The target is molybdopterin synthase sulfur carrier subunit: MIKVLFFAQTRELVGVDELQLDGEFDTVEAVRCHLVAQEGKWDLALEEGKLLAAVNQSIVPLEHPIQSGDEVAFFPPVTGG

The starting antibody Fv, numbered sequentially along each chain, is: VH: QVQLQESGPGLVKPSETLSLTCTVSGFNIMDYKWHWVRQAPGKGLEWLGVIYSPTYPLYNTPFTSRLTISVDTSKNQFSLKLSSVTAADTAVYYCARDDYVTLDHWGQGTLVTVSS VL: EIVLTQSPDFQSVTPKEKVTITCRASQSVNDFLHWYQQKPDQSPKLLIKHATTLESGIPSRFSGSGSGTDFTLTINSLEAEDAATYYCQQSTQLLSTFGQGTKLEIK

Predicted structure:
Amino acid sequence: MIKVLFFAQTRELVGVDELQLDGEFDTVEAVRCHLVAQEGKWDLALEEGKLLAAVNQSIVPLEHPIQSGDEVAFFPPVTGG
Amino acid sequence: QVQLQESGPGLVKPSETLSLTCTVSGFNIMDYKWHWVRQAPGKGLEWLGVIYSPTYPLYNTPFTSRLTISVDTSKNQFSLKLSSVTAADTAVYYCARDDYVTLDHWGQGTLVTVSS
Amino acid sequence: EIVLTQSPDFQSVTPKEKVTITCRASQSVNDFLHWYQQKPDQSPKLLIKHATTLESGIPSRFSGSGSGTDFTLTINSLEAEDAATYYCQQSTQLLSTFGQGTKLEIK
């Protein structure tokens, strides 16, 4: 069981704050691909190369391993300053 | 452009709750994350916590039992409550905006003194 | 918790000199390290983000370098207005931390 969180523009595009995912996911990228496969808004919200991720409150690359019980958060890239 | 303004009582009695509000103008509060940082007189910056959404605040470990950060989206405000205060909580309290990189806008700060 | 240790704690400096301040992290923060300037009686101001990127409006005499655990803030020709306290901050963890600060004063 993986808890997935969405913030800012990513949350607005997908329409939910969080999801619970049943199943086995080896990496953050596996979670991203699973969600993107559901079509439309997920593809835009989770576009590869424009996304930051955290596992258990630490920023990680998409290749980072995950385990059951982990919390995965997705953030939009910085909009500049 | 972005303006952050801390407000609240400047004097709080020991054992009571310190309560501050940060009013945000120029941006929708839900598009960013928001921090509280404090600075005791003559000391460095101490990170207190951040709020990502109404249901996802995070607190610095020493403060998890005393600190509450919340957001009021209808007023475009976020707030801090720190319970059971002592003289060690006397500090200037800053609110700050985080654009998902770092703290790019800061309020002017408000001094809160804990004294009987 | 990631501890950030700055050096020196305090430095007396002369205008036009090059000044170097260091920040060492207790574990890797990659490039998620940021620098702030705080002048007396003012709020902190963002100088450098992601170790090396100058924030808009910051003079080019400021530069940052490093990655992982060892970071440097450089002021290439100090001006009197640069007398301030400087802080590093990490954001690789959502629970952020600041360094203890480096105070620069004019001789």
């Amino acid at each position: 069981m993986i808890k997935v969180l969405f913030f800012a523009q990513t949350r607005e595009l997908v329409g939910v704050d969080e999801l619970q995912l049943d199943g086995e996911f080896d990496t953050v990228e596996a979670v991203r691909c699973h969600l993107v496969a559901q079509e439309g808004k997920w593809d835009l919200a989770l576009e590869e190369g424009k996304l930051l991720a955290a596992v258990n409150q630490s920023i990680v690359p998409l290749e980072h391993p995950i385990q059951s019980g982990d919390e995965v958060a997705f953030f939009p890239p910085v909009t500049g300053g | 452009q972005v303006q952050l303004q801390e407000s609240g009582p400047g004097l709080v009695k020991p054992s009571e709750t310190l309560s501050l509000t940060c009013t945000v103008s120029g941006f929708n509060i839900m598009d960013y994350k928001w921090h509280w940082v404090r600075q005791a007189p003559g000391k460095g910056l101490e990170w207190l916590g951040v709020i990502y959404s109404p249901t996802y605040p995070l607190y610095n470990t020493p403060f998890t039992s005393r600190l509450t950060i919340s957001v009021d989206t209808s007023k475009n405000q976020f707030s801090l409550k720190l319970s059971s205060v002592t003289a060690a909580d006397t500090a200037v309290y800053y609110c700050a905006r985080d654009d998902y990189v770092t703290l790019d806008h800061w309020g002017q700060g408000t001094l809160v003194t804990v004294s009987s | 918790e990631i501890v950030l240790t700055q050096s020196p704690d305090f430095q007396s400096v002369t205008p036009k000199e090059k000044v170097t301040i260091t920040c060492r992290a207790s574990q890797s923060v990659n490039d998620f390290l940021h620098w702030y300037q705080q002048k007396p009686d003012q709020s902190p101001k963002l100088l450098i983000k992601h170790a090396t990127t100058l924030e808009s409006g910051i003079p080019s005499r400021f530069s940052g370098s490093g990655s992982g655990t060892d970071f440097t803030l450089t002021i290439n020709s100090l001006e009197a207005e640069d007398a301030a306290t400087y802080y590093c901050q990490q954001s690789t963890q959502l629970l952020s931390t600041f360094g203890q600060g480096t105070k620069l004063e004019i001789k």

All structures and effects described here are predictions from a model, and none has been measured in the laboratory.

## Mutant 1: VL Q93→N

VL Q93→N is predicted to render the binder far less potent than the starting design, which remains the template. In CDR-L3, the glutamine only grazes target Q57 and S58. Asparagine keeps the amide and is just one methylene shorter, yet the mutant cannot be placed reliably on the target. Such light contacts do not explain so large a loss.

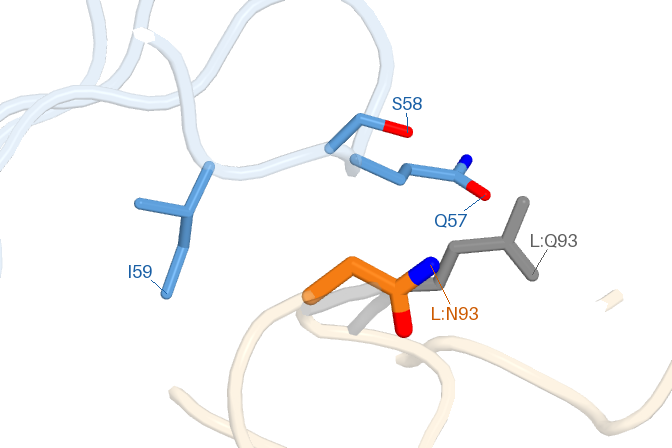
VL Q93→N beside target Q57, S58 and I59, with the old side chain gray, the new one orange and target residues blue. The close-ups each come from a single predicted structure, whose polar contacts are dashed; a bond that most other predictions lack is treated as absent in the text.

## Mutant 2: VH S53→R

The VH S53→R mutant is expected to bind much less strongly. This CDR-H2 serine brushes target F7, and with arginine there is no convincing bound arrangement. A long, charged side chain may not fit here, so the template keeps serine.

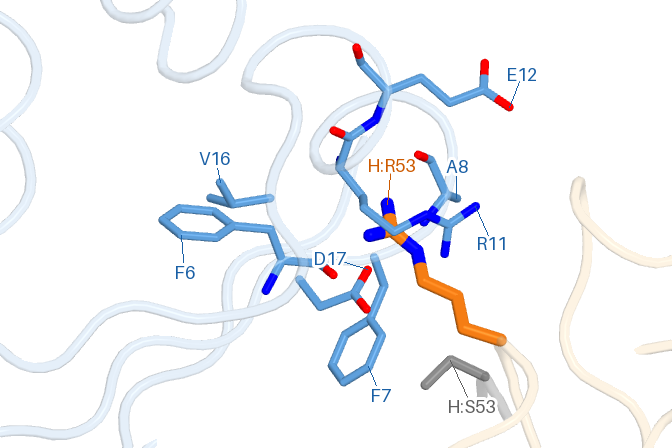
VH S53→R, overlaid on the template's pose, near target F7, R11, E12 and D17.

## Mutant 3: VL L94→S

The predicted change in binding for VL L94→S is a large decrease. The CDR-L3 leucine rests against target Q57, and their backbones share a hydrogen bond. Serine could in principle keep that bond, but the mutant's placement becomes uncertain, suggesting that the nonpolar bulk matters. Leucine stays.

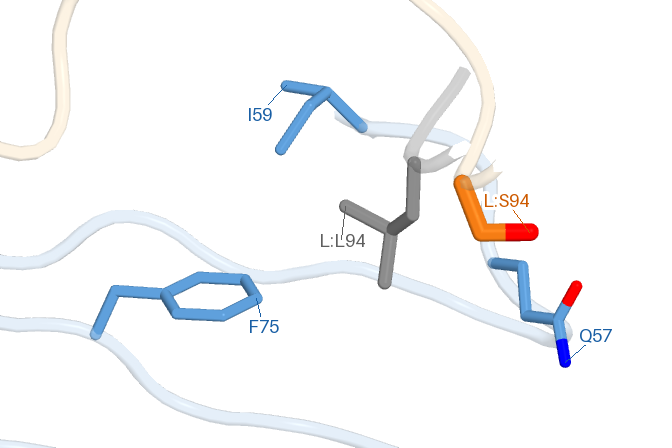
VL L94→S, overlaid on the template's pose, with target Q57, I59 and F75.

## Mutant 4: VL T92→Q

For VL T92→Q, predicted binding is higher. Threonine at this CDR-L3 position makes a backbone-to-backbone hydrogen bond with target I59. Glutamine preserves it and adds hydrogen bonds to target S58 and the I59 backbone, probably because its longer side chain brings an amide within reach of that loop. This mutant becomes the template.

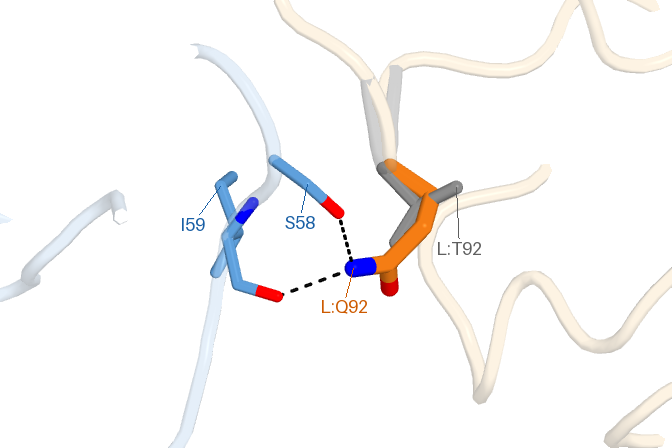
VL T92→Q next to target S58 and I59.

## Mutant 5: VH D99→Y

VH D99→Y renders the binder less potent in the model. The CDR-H3 aspartate's backbone hydrogen bond with target T79 gives way to tyrosine packing against target V78. Among other shifts, neighbouring VH Y100 leaves target A8 and F75 for L52. The new packing apparently does not repay the lost polar contact, and aspartate is retained.

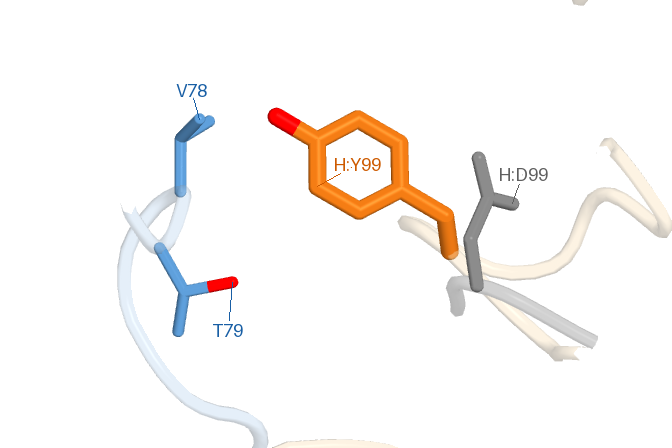
VH D99→Y with target V78 and T79.

## Mutant 6: VH L58→T

The VH L58→T mutant is predicted to bind far less strongly. Leucine in CDR-H2 lies against target Q57, whereas threonine leaves the complex poorly defined. A shorter, more polar side chain probably cannot cover the same surface. The template is unchanged.

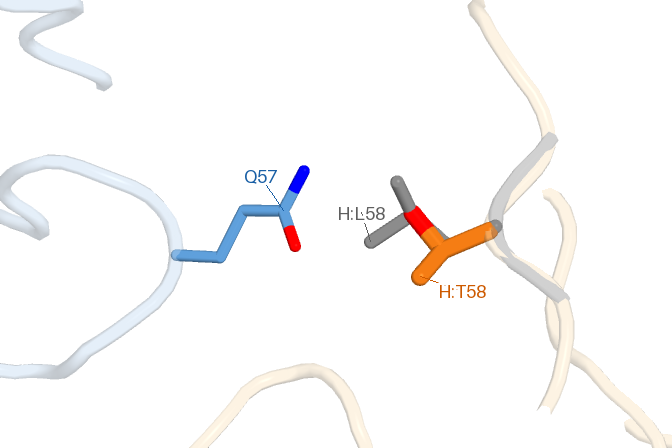
VH L58→T, overlaid on the template's pose, beside target Q57.

## Mutant 7: VH V101→Y

VH V101→Y brings a large decrease in computed binding. Valine in CDR-H3 contacts target V78, and with tyrosine no dependable binding mode emerges. The nearby target surface is nonpolar, but a rigid ring tipped with a hydroxyl may be too large or too polar for it. The substitution is dropped.

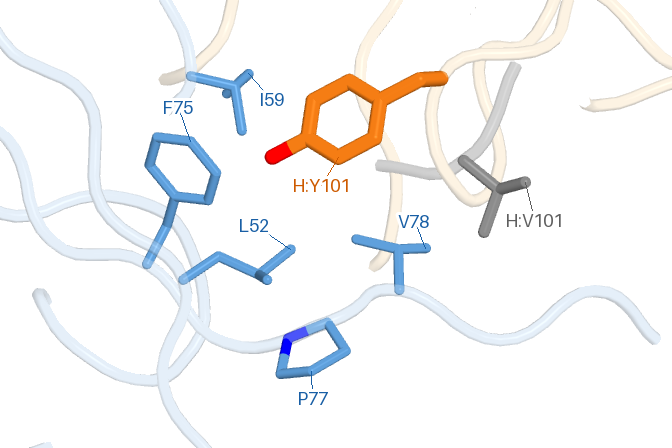
VH V101→Y among target L52, I59, F75, P77 and V78.

## Mutant 8: VH S53→G

For VH S53→G, modelled binding is much lower, and serine stays. It makes only glancing contact with target F7 and R11, yet glycine leaves the Fv without a settled position. Crowding cannot explain this result. Since both arginine and glycine fare badly, serine may help shape CDR-H2 by being small without making the backbone too flexible.

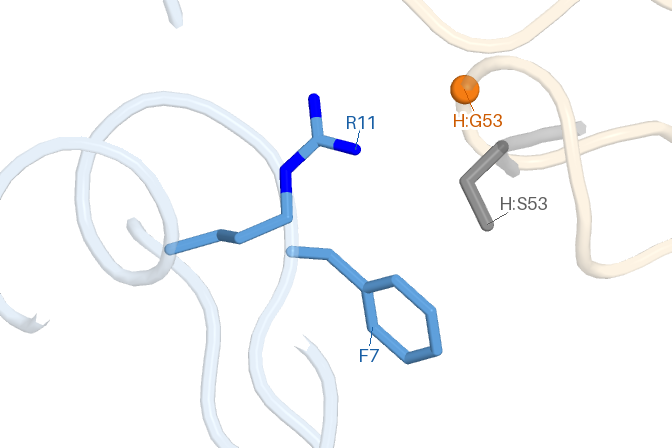
VH S53→G, overlaid on the template's pose, with target F7 and R11.

## Mutant 9: VH V101→L / VL L95→R

VH V101→L / VL L95→R is predicted to make the binder more potent. Where VH V101 touches target V78, leucine reaches target L52, I59 and F75, a hydrophobic patch that may suit its flexible aliphatic shape better than a tyrosine ring. In CDR-L3, arginine turns a faint contact with target Q57 into a hydrogen bond.

Elsewhere, VH Y56 gains a hydrogen bond to target Q57, VH Y100 moves from target A8 and F75 to L52 and P77, and VL Q92 loses its bond to target S58. Neither substitution is tested alone, so the credit belongs to the pair, and both enter the template.

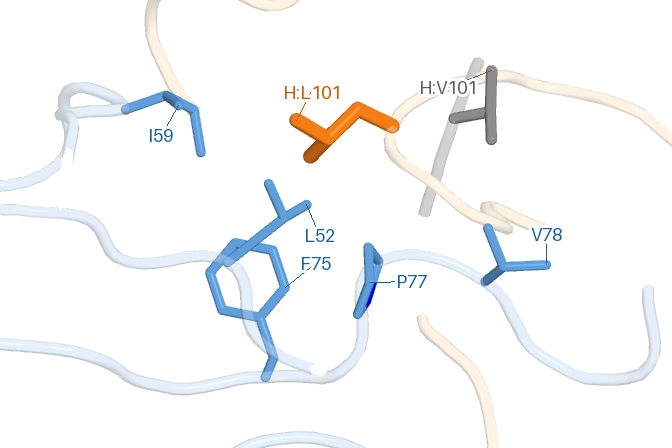
VH V101→L among target L52, I59, F75, P77 and V78.

## Mutant 10: VH Y100→N

The VH Y100→N mutant is expected to bind about as strongly as the template. The CDR-H3 tyrosine lies across target L52, P77 and V78, while asparagine only skims the first two. VH M30 also loses its packing against target R11. The ring seems to contribute less than its contacts suggest, but with no clear gain from replacing it, tyrosine stays.

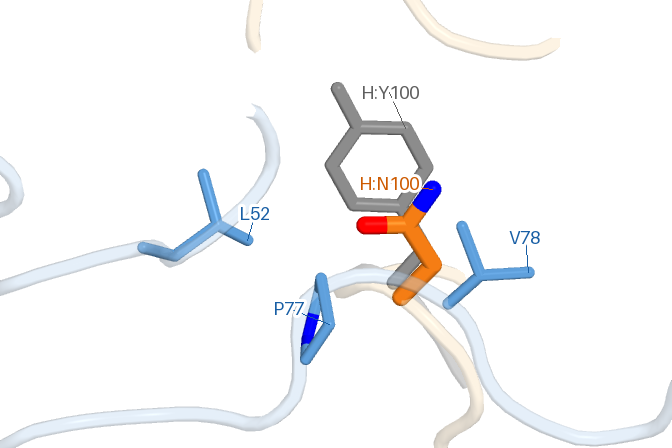
VH Y100→N with target L52, P77 and V78.

## Mutant 11: VH Y32→V / VH Y56→G

The computed effect of VH Y32→V / VH Y56→G is a steep decrease in binding. VH Y32 in CDR-H1 leans on target T79. VH Y56 in CDR-H2 covers target strand residues L5, F7 and E71 and hydrogen-bonds to Q57 and E71. Without the two rings, no trustworthy complex emerges. Losing the broad VH Y56 contact is a plausible cause, although the effects cannot be separated. Neither substitution is kept.

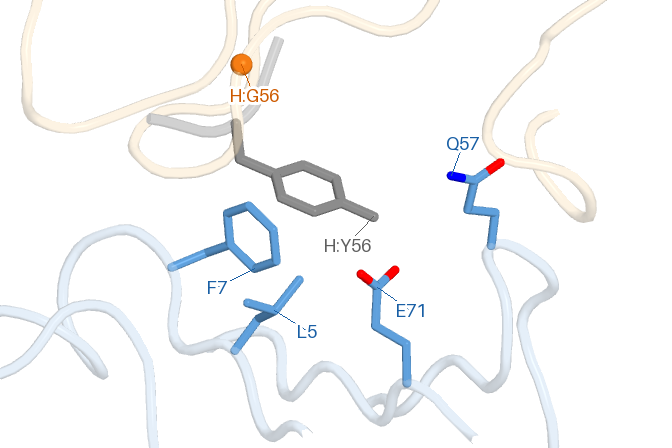
VH Y56→G with target L5, F7, Q57 and E71.

## Mutant 12: VH K33→G

For VH K33→G, predicted binding is much higher. The CDR-H1 lysine lightly touches target A8, F75 and P76, and glycine retains only a slight contact with A8. The gains appear elsewhere: VH Y52 forms a backbone-to-backbone hydrogen bond with target A8 and packs against target F75, while VL F32 reaches target L52.

Removing a long, charged side chain from beside a nonpolar surface probably lets the surrounding loops settle closer. A residue can thus matter through what it allows its neighbours to do. This mutant is the new template.

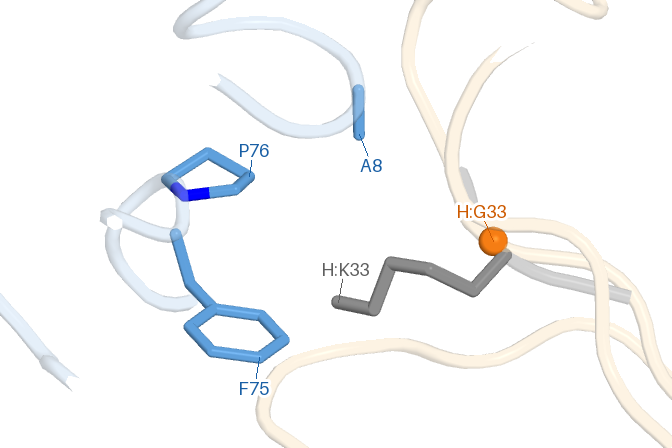
VH K33→G near target A8, F75 and P76.

## Mutant 13: VH Y56→M / VL F32→R

VH Y56→M / VL F32→R leaves the binder less potent in the model. Methionine still covers target L5 and F7 and reaches D17, but lacks tyrosine's hydrogen bonds to target Q57 and E71. In CDR-L1, arginine keeps phenylalanine's contact with target I59 but gives up L52. Either the missing hydroxyl or a charge beside the hydrophobic patch could be responsible, and the pair is set aside.

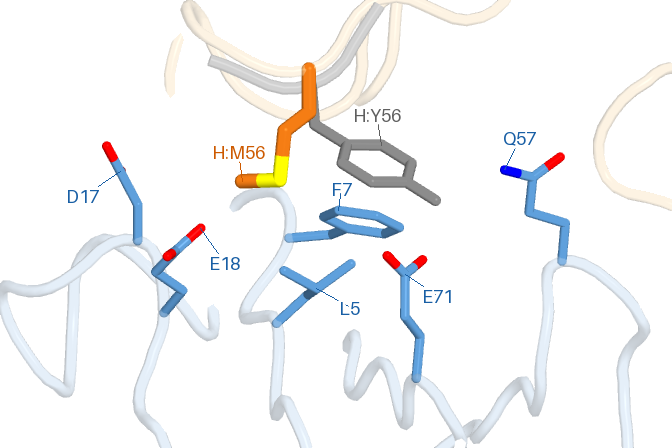
VH Y56→M with target L5, F7, D17, Q57 and E71.

## Mutant 14: VH Y32→F / VH R97→K

The VH Y32→F / VH R97→K mutant is predicted to bind roughly as strongly as the template, which is retained. Phenylalanine exchanges packing against target T79 for marginal contact with A8 and Q9. In CDR-H3, lysine loses arginine's hydrogen bond to the target G81 backbone, and VH D99 loses its bond to the target T79 backbone. These particular links to the target's C-terminal tail appear dispensable, perhaps because the tail is flexible.

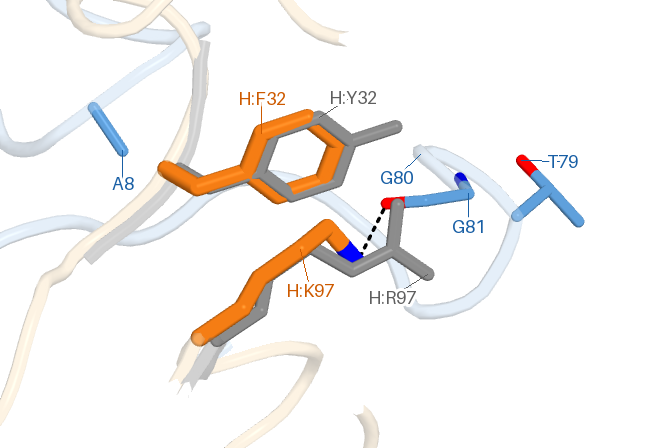
VH Y32→F / VH R97→K with target A8, T79, G80 and G81.

## Mutant 15: VH Y32→I / VH Y56→R

The modelled change in binding for VH Y32→I / VH Y56→R is a decrease. Isoleucine preserves the packing against target T79. Arginine still touches target L5 and forms salt bridges with E18 and E71, but it loses the F7 packing and Q57 hydrogen bond and approaches the positive charge of target K3. VH Y52 and VL F32 also lose their packing against target F75 and L52, respectively. The salt bridges seem insufficient compensation, though isoleucine may share the blame. Both tyrosines stay.

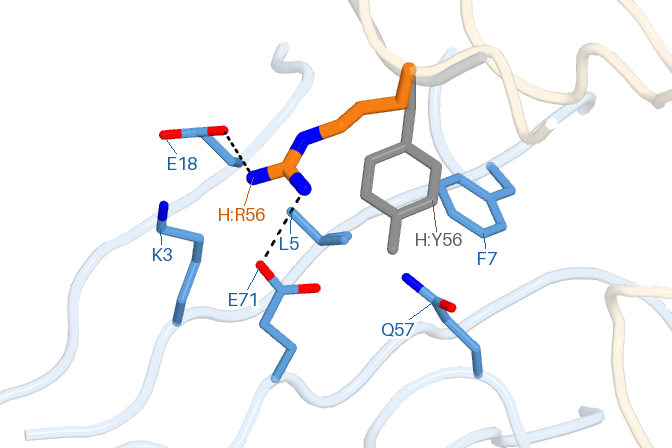
VH Y56→R with target K3, L5, F7, E18, Q57 and E71.

## Mutant 16: VL L94→Y

For VL L94→Y, computed binding is lower. In this template, leucine contacts target Q57, I59 and F75. Tyrosine keeps the backbone bond to target Q57 and adds F7 and A54, but gives up I59. Meanwhile, VH Y52 and VH T55 lose hydrogen bonds to target A8 and D17, respectively, and VH L101 comes off target F75. The larger ring probably displaces its neighbours, and leucine is retained.

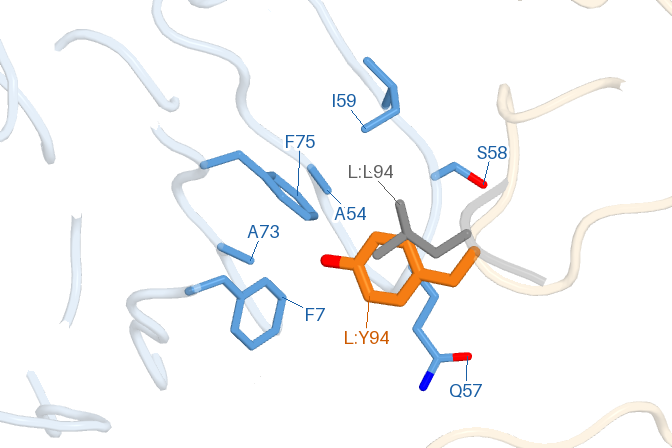
VL L94→Y among target F7, A54, Q57, I59 and F75.

## Mutant 17: VL Q92→W

VL Q92→W is predicted to render the binder far less potent. Tryptophan keeps the backbone pairing with target I59 but replaces glutamine's additional hydrogen bond with packing. VH R97, D99 and Y100 also lose contacts with target G81, T79 and V78, respectively. Similar tail contacts are lost at little cost in mutants 10 and 14, so the missing amide or a shift caused by the bulky ring is the likelier explanation. Glutamine stays.

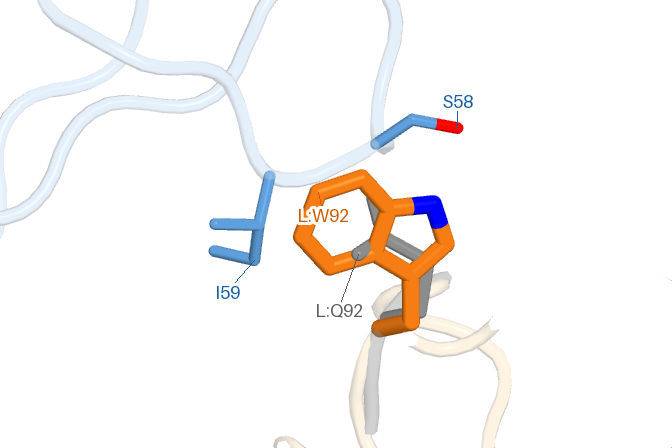
VL Q92→W next to target S58 and I59.

## What the predictions favor

The best design is mutant 12, which carries VH K33→G / VH V101→L / VL T92→Q / VL L95→R. Its interface is modelled with confidence, and its predicted binding is far better than that of the starting design.

Its sequence is: VH: QVQLQESGPGLVKPSETLSLTCTVSGFNIMDYGWHWVRQAPGKGLEWLGVIYSPTYPLYNTPFTSRLTISVDTSKNQFSLKLSSVTAADTAVYYCARDDYLTLDHWGQGTLVTVSS VL: EIVLTQSPDFQSVTPKEKVTITCRASQSVNDFLHWYQQKPDQSPKLLIKHATTLESGIPSRFSGSGSGTDFTLTINSLEAEDAATYYCQQSQQLRSTFGQGTKLEIK

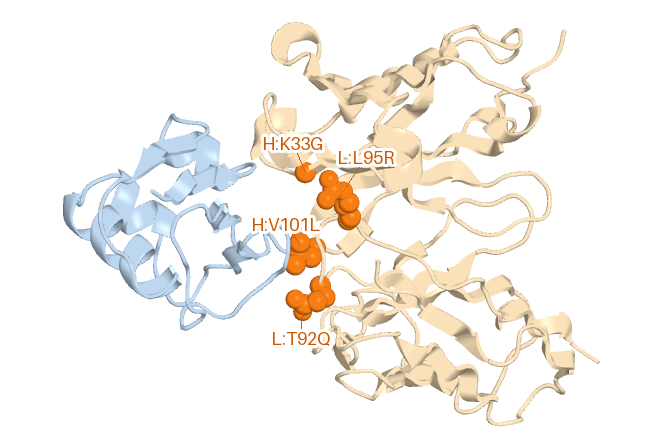
The whole final complex, with the target pale blue, the binder pale orange and side chains that differ from the start as orange spheres.

Along the target's Q57–I59 loop, the predictions favor backbone pairing with CDR-L3, supported by side chains of the appropriate reach. Glutamine suits VL 92 better than threonine or tryptophan. Leucine is preferred to serine or tyrosine at VL 94, and to threonine at VH 58. The hydrophobic patch of target L52, I59 and F75 is covered by VL F32, VL L94 and a leucine at VH 101, the last favored together with an arginine at VL 95 that hydrogen-bonds to target Q57.

Around target L5, F7 and E71, the favored arrangement uses the rings of VH Y52 and VH Y56. The latter combines packing with hydrogen bonding, although its replacements are only tested alongside other substitutions. Glycine is strongly preferred to lysine at VH 33, apparently because it leaves room for a close fit. Contacts with the target's tail are more forgiving, though aspartate is favored over tyrosine at VH 99.

The predictions argue against bulky aromatics at VL 92, VL 94 and VH 101, and against trading established packing for salt bridges. They also favor keeping VH S53 and VL Q93, which make little contact with the target but tolerate none of the replacements tried.